Nanobody recognition of the PTS system fructose-specific EIIABC component

The surface this nanobody covers on the bacterial PTS system fructose-specific EIIABC component is largely helical, with contributions from strand and loop residues. It combines hydrophobic leucines with histidines and positively charged lysines and arginines. The structures described here are computed rather than measured, as is every verdict on whether a mutation strengthens binding, weakens it or leaves it alone.

Target sequence: MKISEILLEKCVVADIKGKTKREIITELVEALEKARLIEDVEAVVNVVMEREKLGSTGIGNGVAVPHGKLKNISNIICALGRSPNGVDFDAVDRGPVHIFFLVLAPEDSASLHLKILSRITKILRDQSLRKKVIKLSNTHDIYTSILEEDEKI

Starting nanobody sequence: QVQLVESGGGLVQAGGSLTLSCVASGRIDSTYAMGWFRQAPGKEREFVAAIAWSDGTTNYADSVKGRFTISRDDAKNTVYLQMNSLKPEETAVYYCAAGADLGGTWLPTDYDYWGQGTQVTVSS

Structure prediction before any mutation:
């Protein structure tokens, strides 16, 4: 599965404004709602926050992967957020988080869920990509840089 | 599509050693992590150890560090947990799990595939 199949450019938020976990996750989910991929923003935010409360998805090196499973979707839904200055997301390395990759999966898609989360973390393991994404000035360039890295791996 | 089968559980005296094995029926992708969790009666499932399939990087719960070793055999799609100096409070059902390599994966909810579990009983 390629990232281009699950991430729309309009679901890339180039300048995350939120300062708390809930605010940041809400911005990402709102981008999905605006793209008509989900309907109930608060319900989806609650699902992701319930998982986040069990342990931070700020996995270090400026990256977080907030995620959750939804009962009433048939496909993976993704949003990407970038904070140029970084925010406190309780990351495991205690560092600021600059890149947020939200993943929503159907409850009955364990294989798909595993594959997409694994691919996202592999793409974002590349330090040069992370540094590039943080510096880029617009949504289109961020989106294309992610897709270009996805093609290489 | 990944089926996980644990083996090697049993009864062991305190201070003893035991090796658990977990065989995967499907291909383990280099982007996966494999882990061991345990659940004692009346307690929540807790992280024990994980290994990244790509490079063998390991992570351990503080309570087992220095005593337990996780390892893998790529050719056999198998992950192992060597448990030394076992304590009675480590009596639990031990589960093998597979999920995305999220770097330090310690939460049960981050794993999508689970084995049926193998009982480890440590007697005093």

Residues are numbered sequentially along each chain, not by an antibody scheme. The binder meets the target through its CDR1 and CDR3 loops. Each candidate is made from, and compared with, the best design so far, called the reference.

The first candidate changes binder tyrosine 32 to tryptophan in CDR1 and alanine 100 to leucine in CDR3. The original residues rest against target Leu114 and Leu117, respectively. The calculation disfavors the pair and yields no reliable pose. Both side chains grow, so crowding against the helix is plausible, though neither mutation is tested alone.

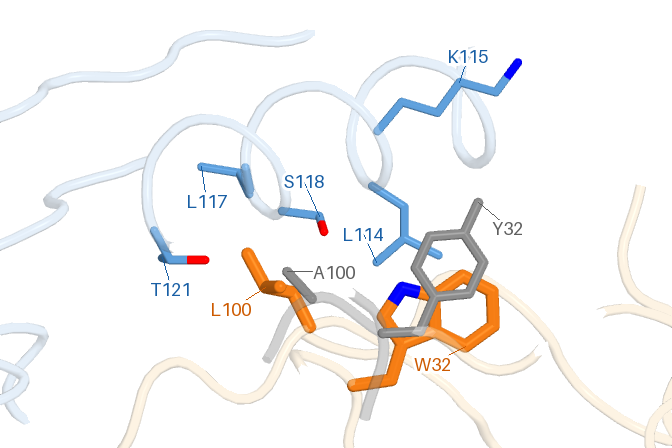
Binder tyrosine 32 to tryptophan and alanine 100 to leucine near target Leu114 and Leu117, with old side chains gray, new ones orange and target residues blue. Here and below, any dashes link polar atoms that lie close in one sampled model; the text follows the consensus of the predictions, so the two can differ.

Next, CDR3 takes aspartate 110 to serine and aspartate 112 to phenylalanine. Asp110 forms a salt bridge with target Arg51 and a hydrogen bond to His67. Asp112 pairs with target Lys69, hydrogen-bonds to His113 and lies against Ala110, His113 and Leu114. This candidate scores below the reference, and its placement is uncertain. Removing both carboxylates probably costs the loop its charge complement to a basic patch.

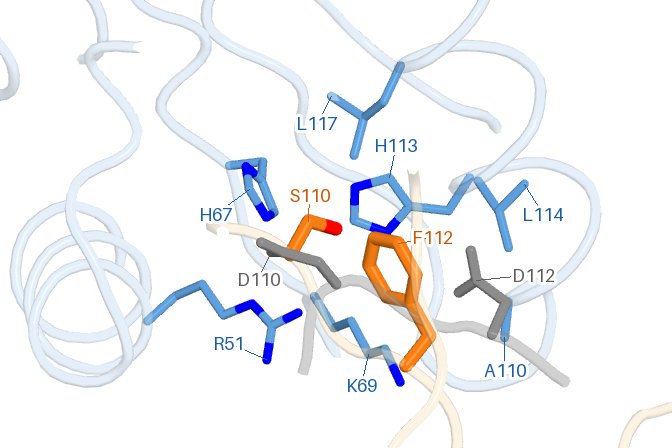
Binder aspartate 110 to serine and aspartate 112 to phenylalanine, with target Arg51, His67, Lys69 and His113.

Glycine 99 to arginine and glycine 103 to threonine alter CDR3 residues that only graze target Leu114 and Ile59, respectively. Together they are predicted to be very damaging, and no dependable complex emerges. Glycine permits tight spaces and unusual backbone angles, which this loop may need.

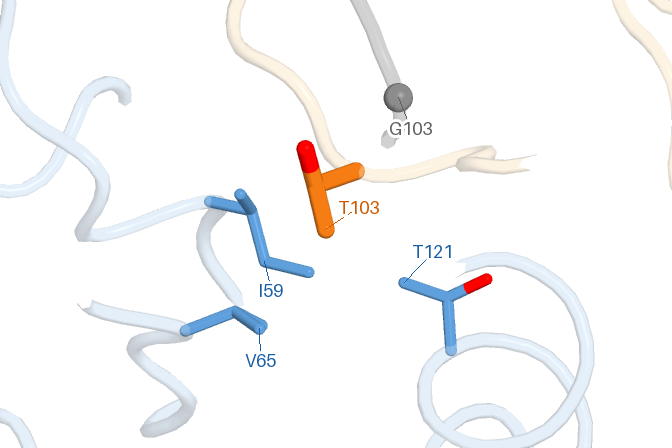
Binder glycine 103 to threonine, laid onto the earlier design's pose, near target Ile59, Val65 and Thr121.

Leucine 107 to proline changes a CDR3 residue that leans on target Leu54. The calculation strongly favors it, and the candidate becomes the reference. Pro107 keeps the Leu54 contact and adds one with target Arg51. Its compact ring may fit this helix better while holding the loop in a suitable shape.

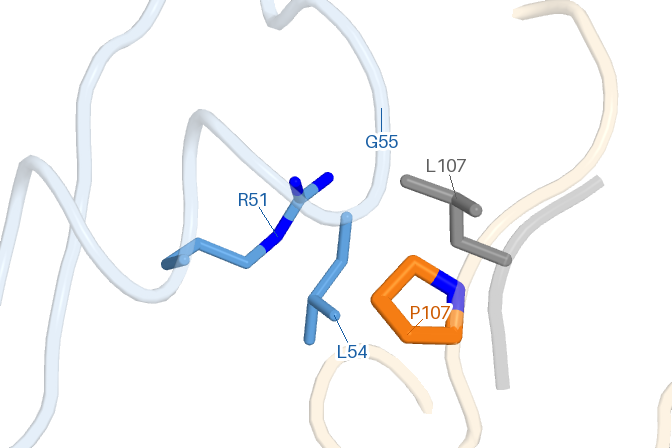
Binder leucine 107 to proline beside target Arg51, Leu54 and Gly55.

Aspartate 110 to histidine and aspartate 112 to glycine replace the binder's salt-bridge partners for target Arg51 and Lys69. The result scores far below the reference and has no trustworthy pose. Lost negative charge is again a likely cause, and glycine may also loosen the loop.

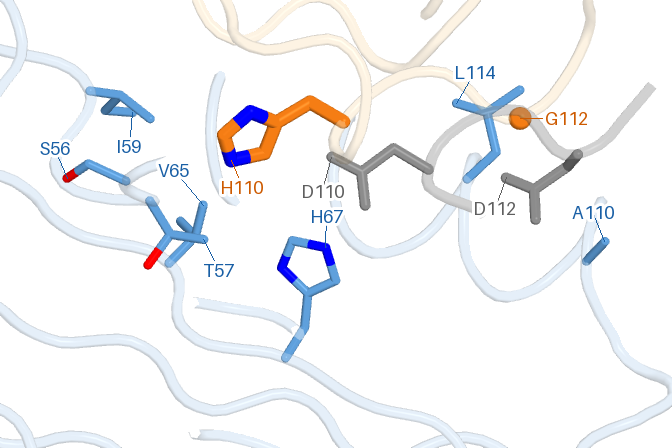
Binder aspartate 110 to histidine and aspartate 112 to glycine, with target His67, Ala110 and Leu114.

Another candidate combines alanine 100 to serine with aspartate 110 to tyrosine. In the reference, Ala100 touches target Leu117 and Ser118, while Asp110 engages Arg51 and His67. The combination is strongly disfavored, and the binder cannot be placed with confidence. A hydroxyl beside a leucine, a bulky ring in place of a salt bridge, or both could be responsible.

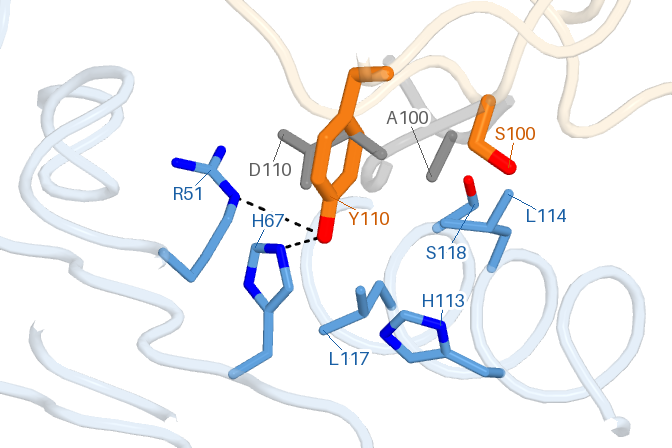
Binder alanine 100 to serine and aspartate 110 to tyrosine, with target Arg51, His67, Leu117 and Ser118.

Threonine 105 to alanine comes with aspartate 112 to leucine, both in CDR3. Thr105 has no persistent target contact here, whereas Asp112 bonds to target Lys69, His113 and the Leu114 backbone. These mutations are predicted to be very harmful. Ala105 makes no steady contact, and Leu112 lies against target Ala110, Ser111 and Leu114 without the polar bonds. Binder Tyr32, Ala100 and Tyr113 also lose their packing against Leu114, Leu117 and Ala110, respectively. The aspartate may help seat the wider interface, although its effect is not isolated.

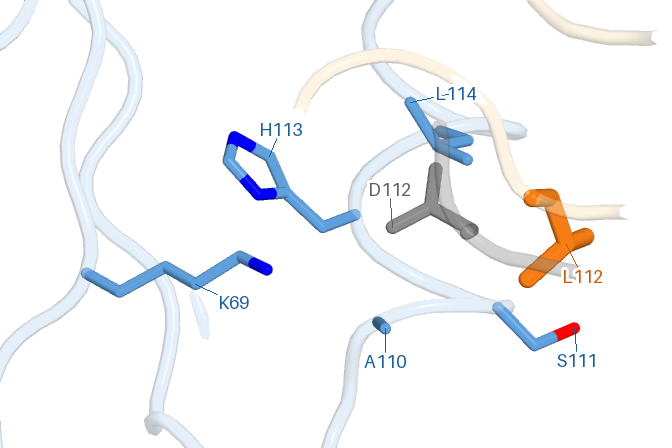
Binder aspartate 112 to leucine among target Lys69, Ala110, Ser111, His113 and Leu114.

The next pair is threonine 31 to serine in CDR1 and tyrosine 111 to phenylalanine in CDR3. Thr31 hydrogen-bonds to target Ser118 and touches both it and Lys122, while Tyr111 has no stable contact. The candidate scores above the reference, and both mutations are carried forward. Ser31 keeps the same contacts, and Phe111 gains none. Elsewhere, binder Asp29 acquires a salt bridge with target Lys122, and binder Thr105 settles against target Gly55. A small adjustment of the loops could explain the gain, but it cannot be assigned to either mutation.

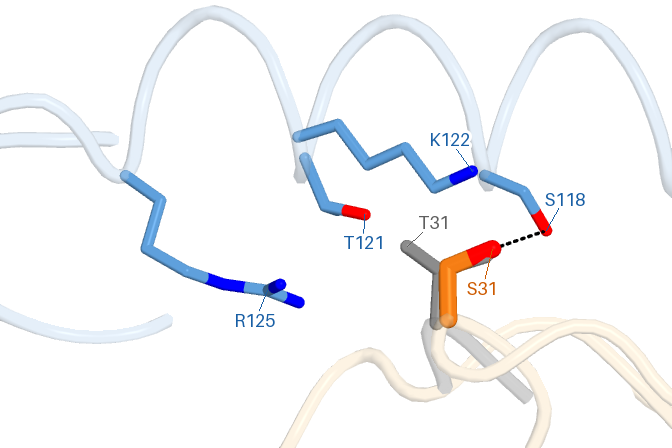
Binder threonine 31 to serine near target Ser118 and Lys122.

Methionine 34 to isoleucine in CDR1 and tryptophan 106 to tyrosine in CDR3 involve residues with no lasting hold on the target. The pair is predicted to be advantageous and joins the reference. Neither new residue makes a steady contact, so the contacts do not explain the result. An effect on the binder's own packing is possible.

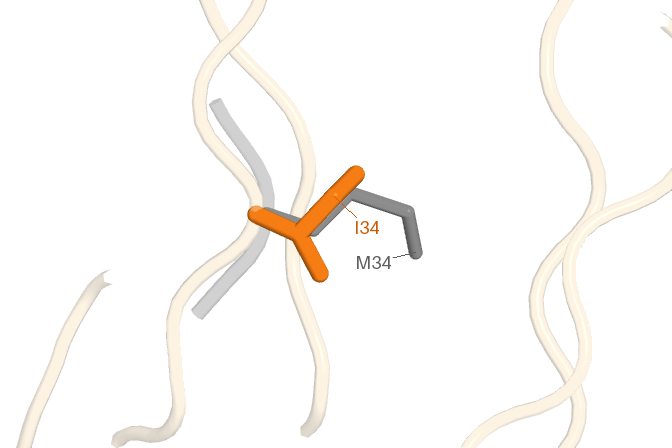
Binder methionine 34 to isoleucine, with no target residue close enough to be drawn.

Threonine 109 to proline affects a CDR3 residue that brushes target Arg51, Leu54, Lys69 and His113. It scores far below the reference. Pro109 packs against Leu54, but in CDR1, Ser31 loses its hydrogen bond to target Ser118 and its contact with Lys122, and Tyr32 parts from Ser118. Constraining the backbone here may tilt the binder, so that a local contact comes at the expense of distant ones.

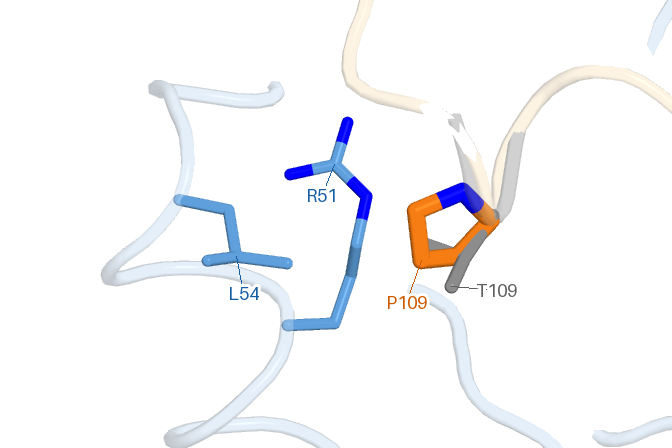
Binder threonine 109 to proline beside target Arg51 and Leu54.

In CDR1, aspartate 29 to proline is paired with serine 30 to tryptophan. Asp29 holds the salt bridge to target Lys122, and Ser30 lightly touches Lys122 and Arg125. The calculation strongly disfavors this candidate and finds no convincing pose. Lost charge, a stiffer backbone and added bulk could each contribute.

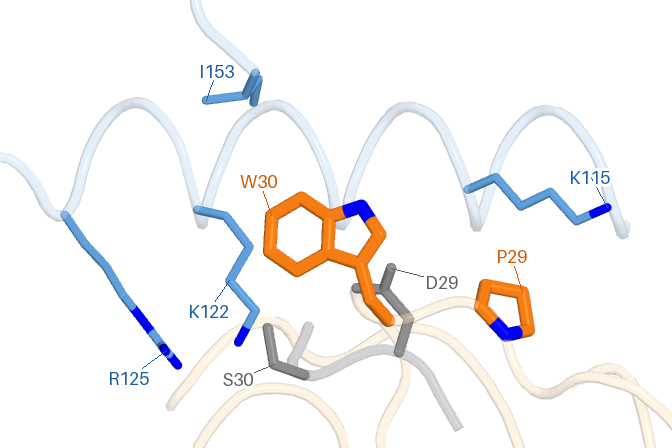
Binder aspartate 29 to proline and serine 30 to tryptophan near target Lys122 and Arg125.

Leucine 102 to isoleucine reshapes a CDR3 side chain in marginal contact with target Ile59, His67 and Thr121. The mutation is predicted to be harmful. Ile102 packs more definitely against Ile59, so contacts alone do not account for the outcome. Branching next to the backbone may suit the loop less well.

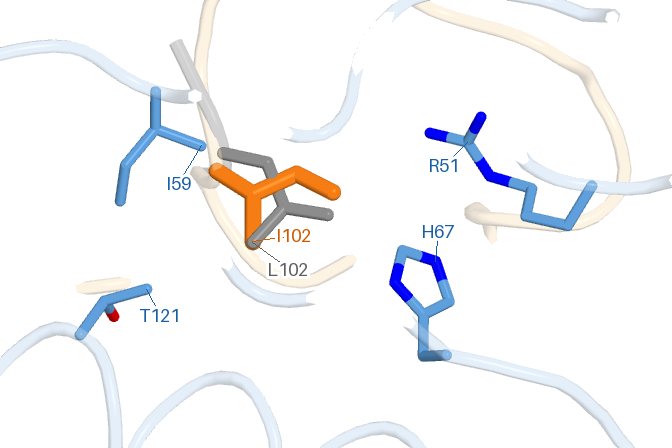
Binder leucine 102 to isoleucine with target Ile59, His67 and Thr121.

Glycine 103 to methionine adds a side chain where the binder just reaches target Val92. This candidate scores far below the reference. Met103 only skims target Ile59 and Val92. As with the earlier candidate carrying threonine here, the result is consistent with a loop that depends on glycine's backbone freedom.

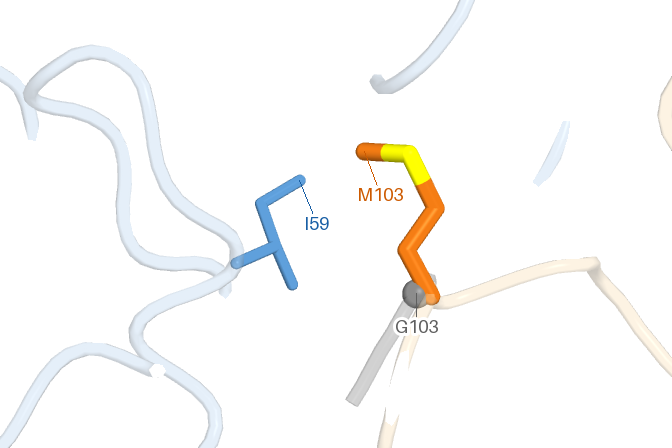
Binder glycine 103 to methionine near target Ile59.

Aspartate 29 to tyrosine changes only the binder's charged partner for target Lys122. It is predicted to be very damaging. Tyr29 finds no stable contact, binder Ser31 loses its bond to Ser118 and its packing against Lys122, and binder Tyr113 leaves target Ala110. The salt bridge appears to steady contacts well beyond its own position.

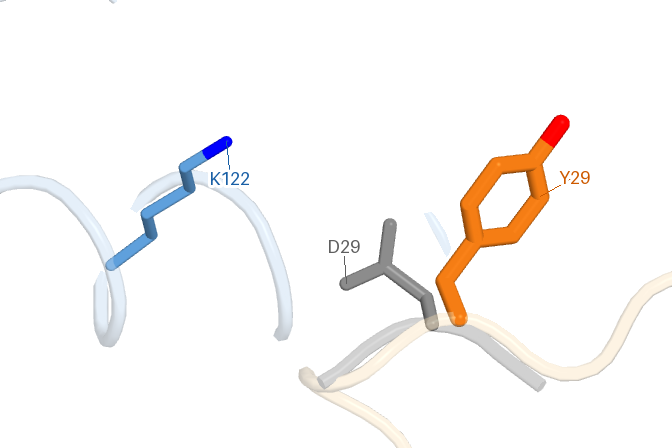
Binder aspartate 29 to tyrosine beside target Lys122.

Serine 31 to asparagine is combined with alanine 100 to valine. Binder Ser31 engages target Ser118 and Lys122, and Ala100 rests on Leu117. The pair is strongly disfavored by the calculation. Asn31 nevertheless hydrogen-bonds to target Ser118, Thr121 and Arg125, and Val100 touches Leu114, Leu117 and Ser118. Binder Asp29 gains a bond to Ser118, and binder Leu102 packs against Ile59 and Val65, but binder Tyr32 loses Ser118 and Tyr113 loses Ala110. The larger residues may push the binder into a poorer fit that the new contacts cannot repay.

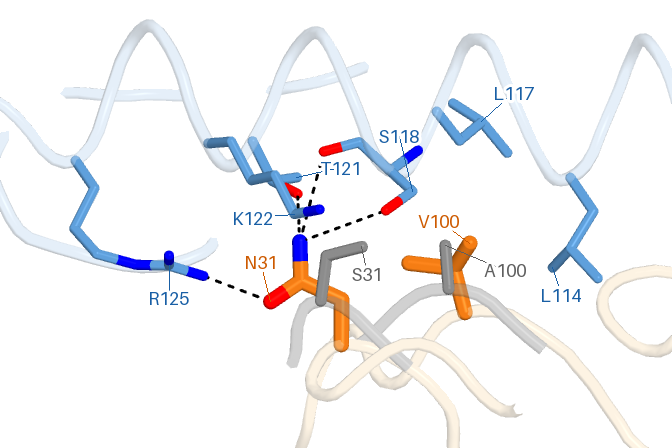
Binder serine 31 to asparagine and alanine 100 to valine, with target Leu114, Leu117, Ser118, Thr121 and Arg125.

The best design overall carries threonine 31 to serine, methionine 34 to isoleucine, tryptophan 106 to tyrosine, leucine 107 to proline and tyrosine 111 to phenylalanine. It scores far above the starting nanobody, and its interface is predicted with confidence.

Final sequence: QVQLVESGGGLVQAGGSLTLSCVASGRIDSSYAIGWFRQAPGKEREFVAAIAWSDGTTNYADSVKGRFTISRDDAKNTVYLQMNSLKPEETAVYYCAAGADLGGTYPPTDFDYWGQGTQVTVSS

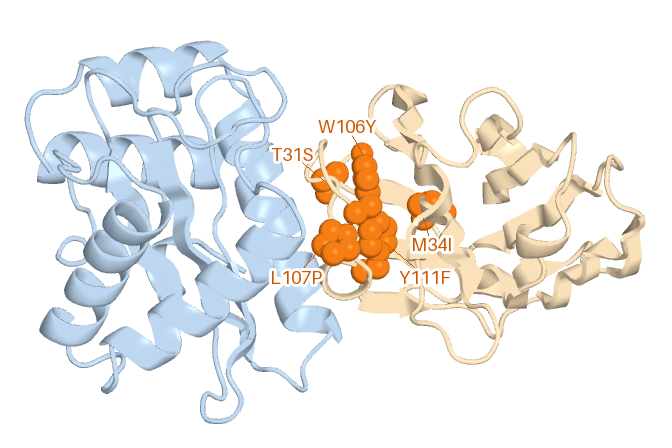
The whole final complex, with the target pale blue, the binder pale orange and side chains that differ from the start as orange spheres.

Against this target, the predictions favor acidic binder residues facing the basic ones: Asp29 for target Lys122, Asp110 for Arg51 and His67, and Asp112 for His113, although its earlier salt bridge to Lys69 is not among the final contacts. Along the target helix from Ala110 to Lys122, they favor small binder residues, Ser31 and Ala100, alongside the aromatic Tyr32 and Tyr113. Binder Pro107, against target Arg51 and Leu54, is the one gain traced to a single mutation, and nearby Thr105 touches target Gly55 and hydrogen-bonds to the Ser56 backbone. Ser31, Ile34, Tyr106 and Phe111 are favored only as members of pairs.

The predictions argue against removing the aspartates, enlarging the residues that face the helix, or replacing the CDR3 glycines at 99 and 103, though much of that evidence comes from paired mutations. They also disfavor proline at binder position 109 and isoleucine at 102. Overall, they favor keeping both loops seated together over simply adding contacts.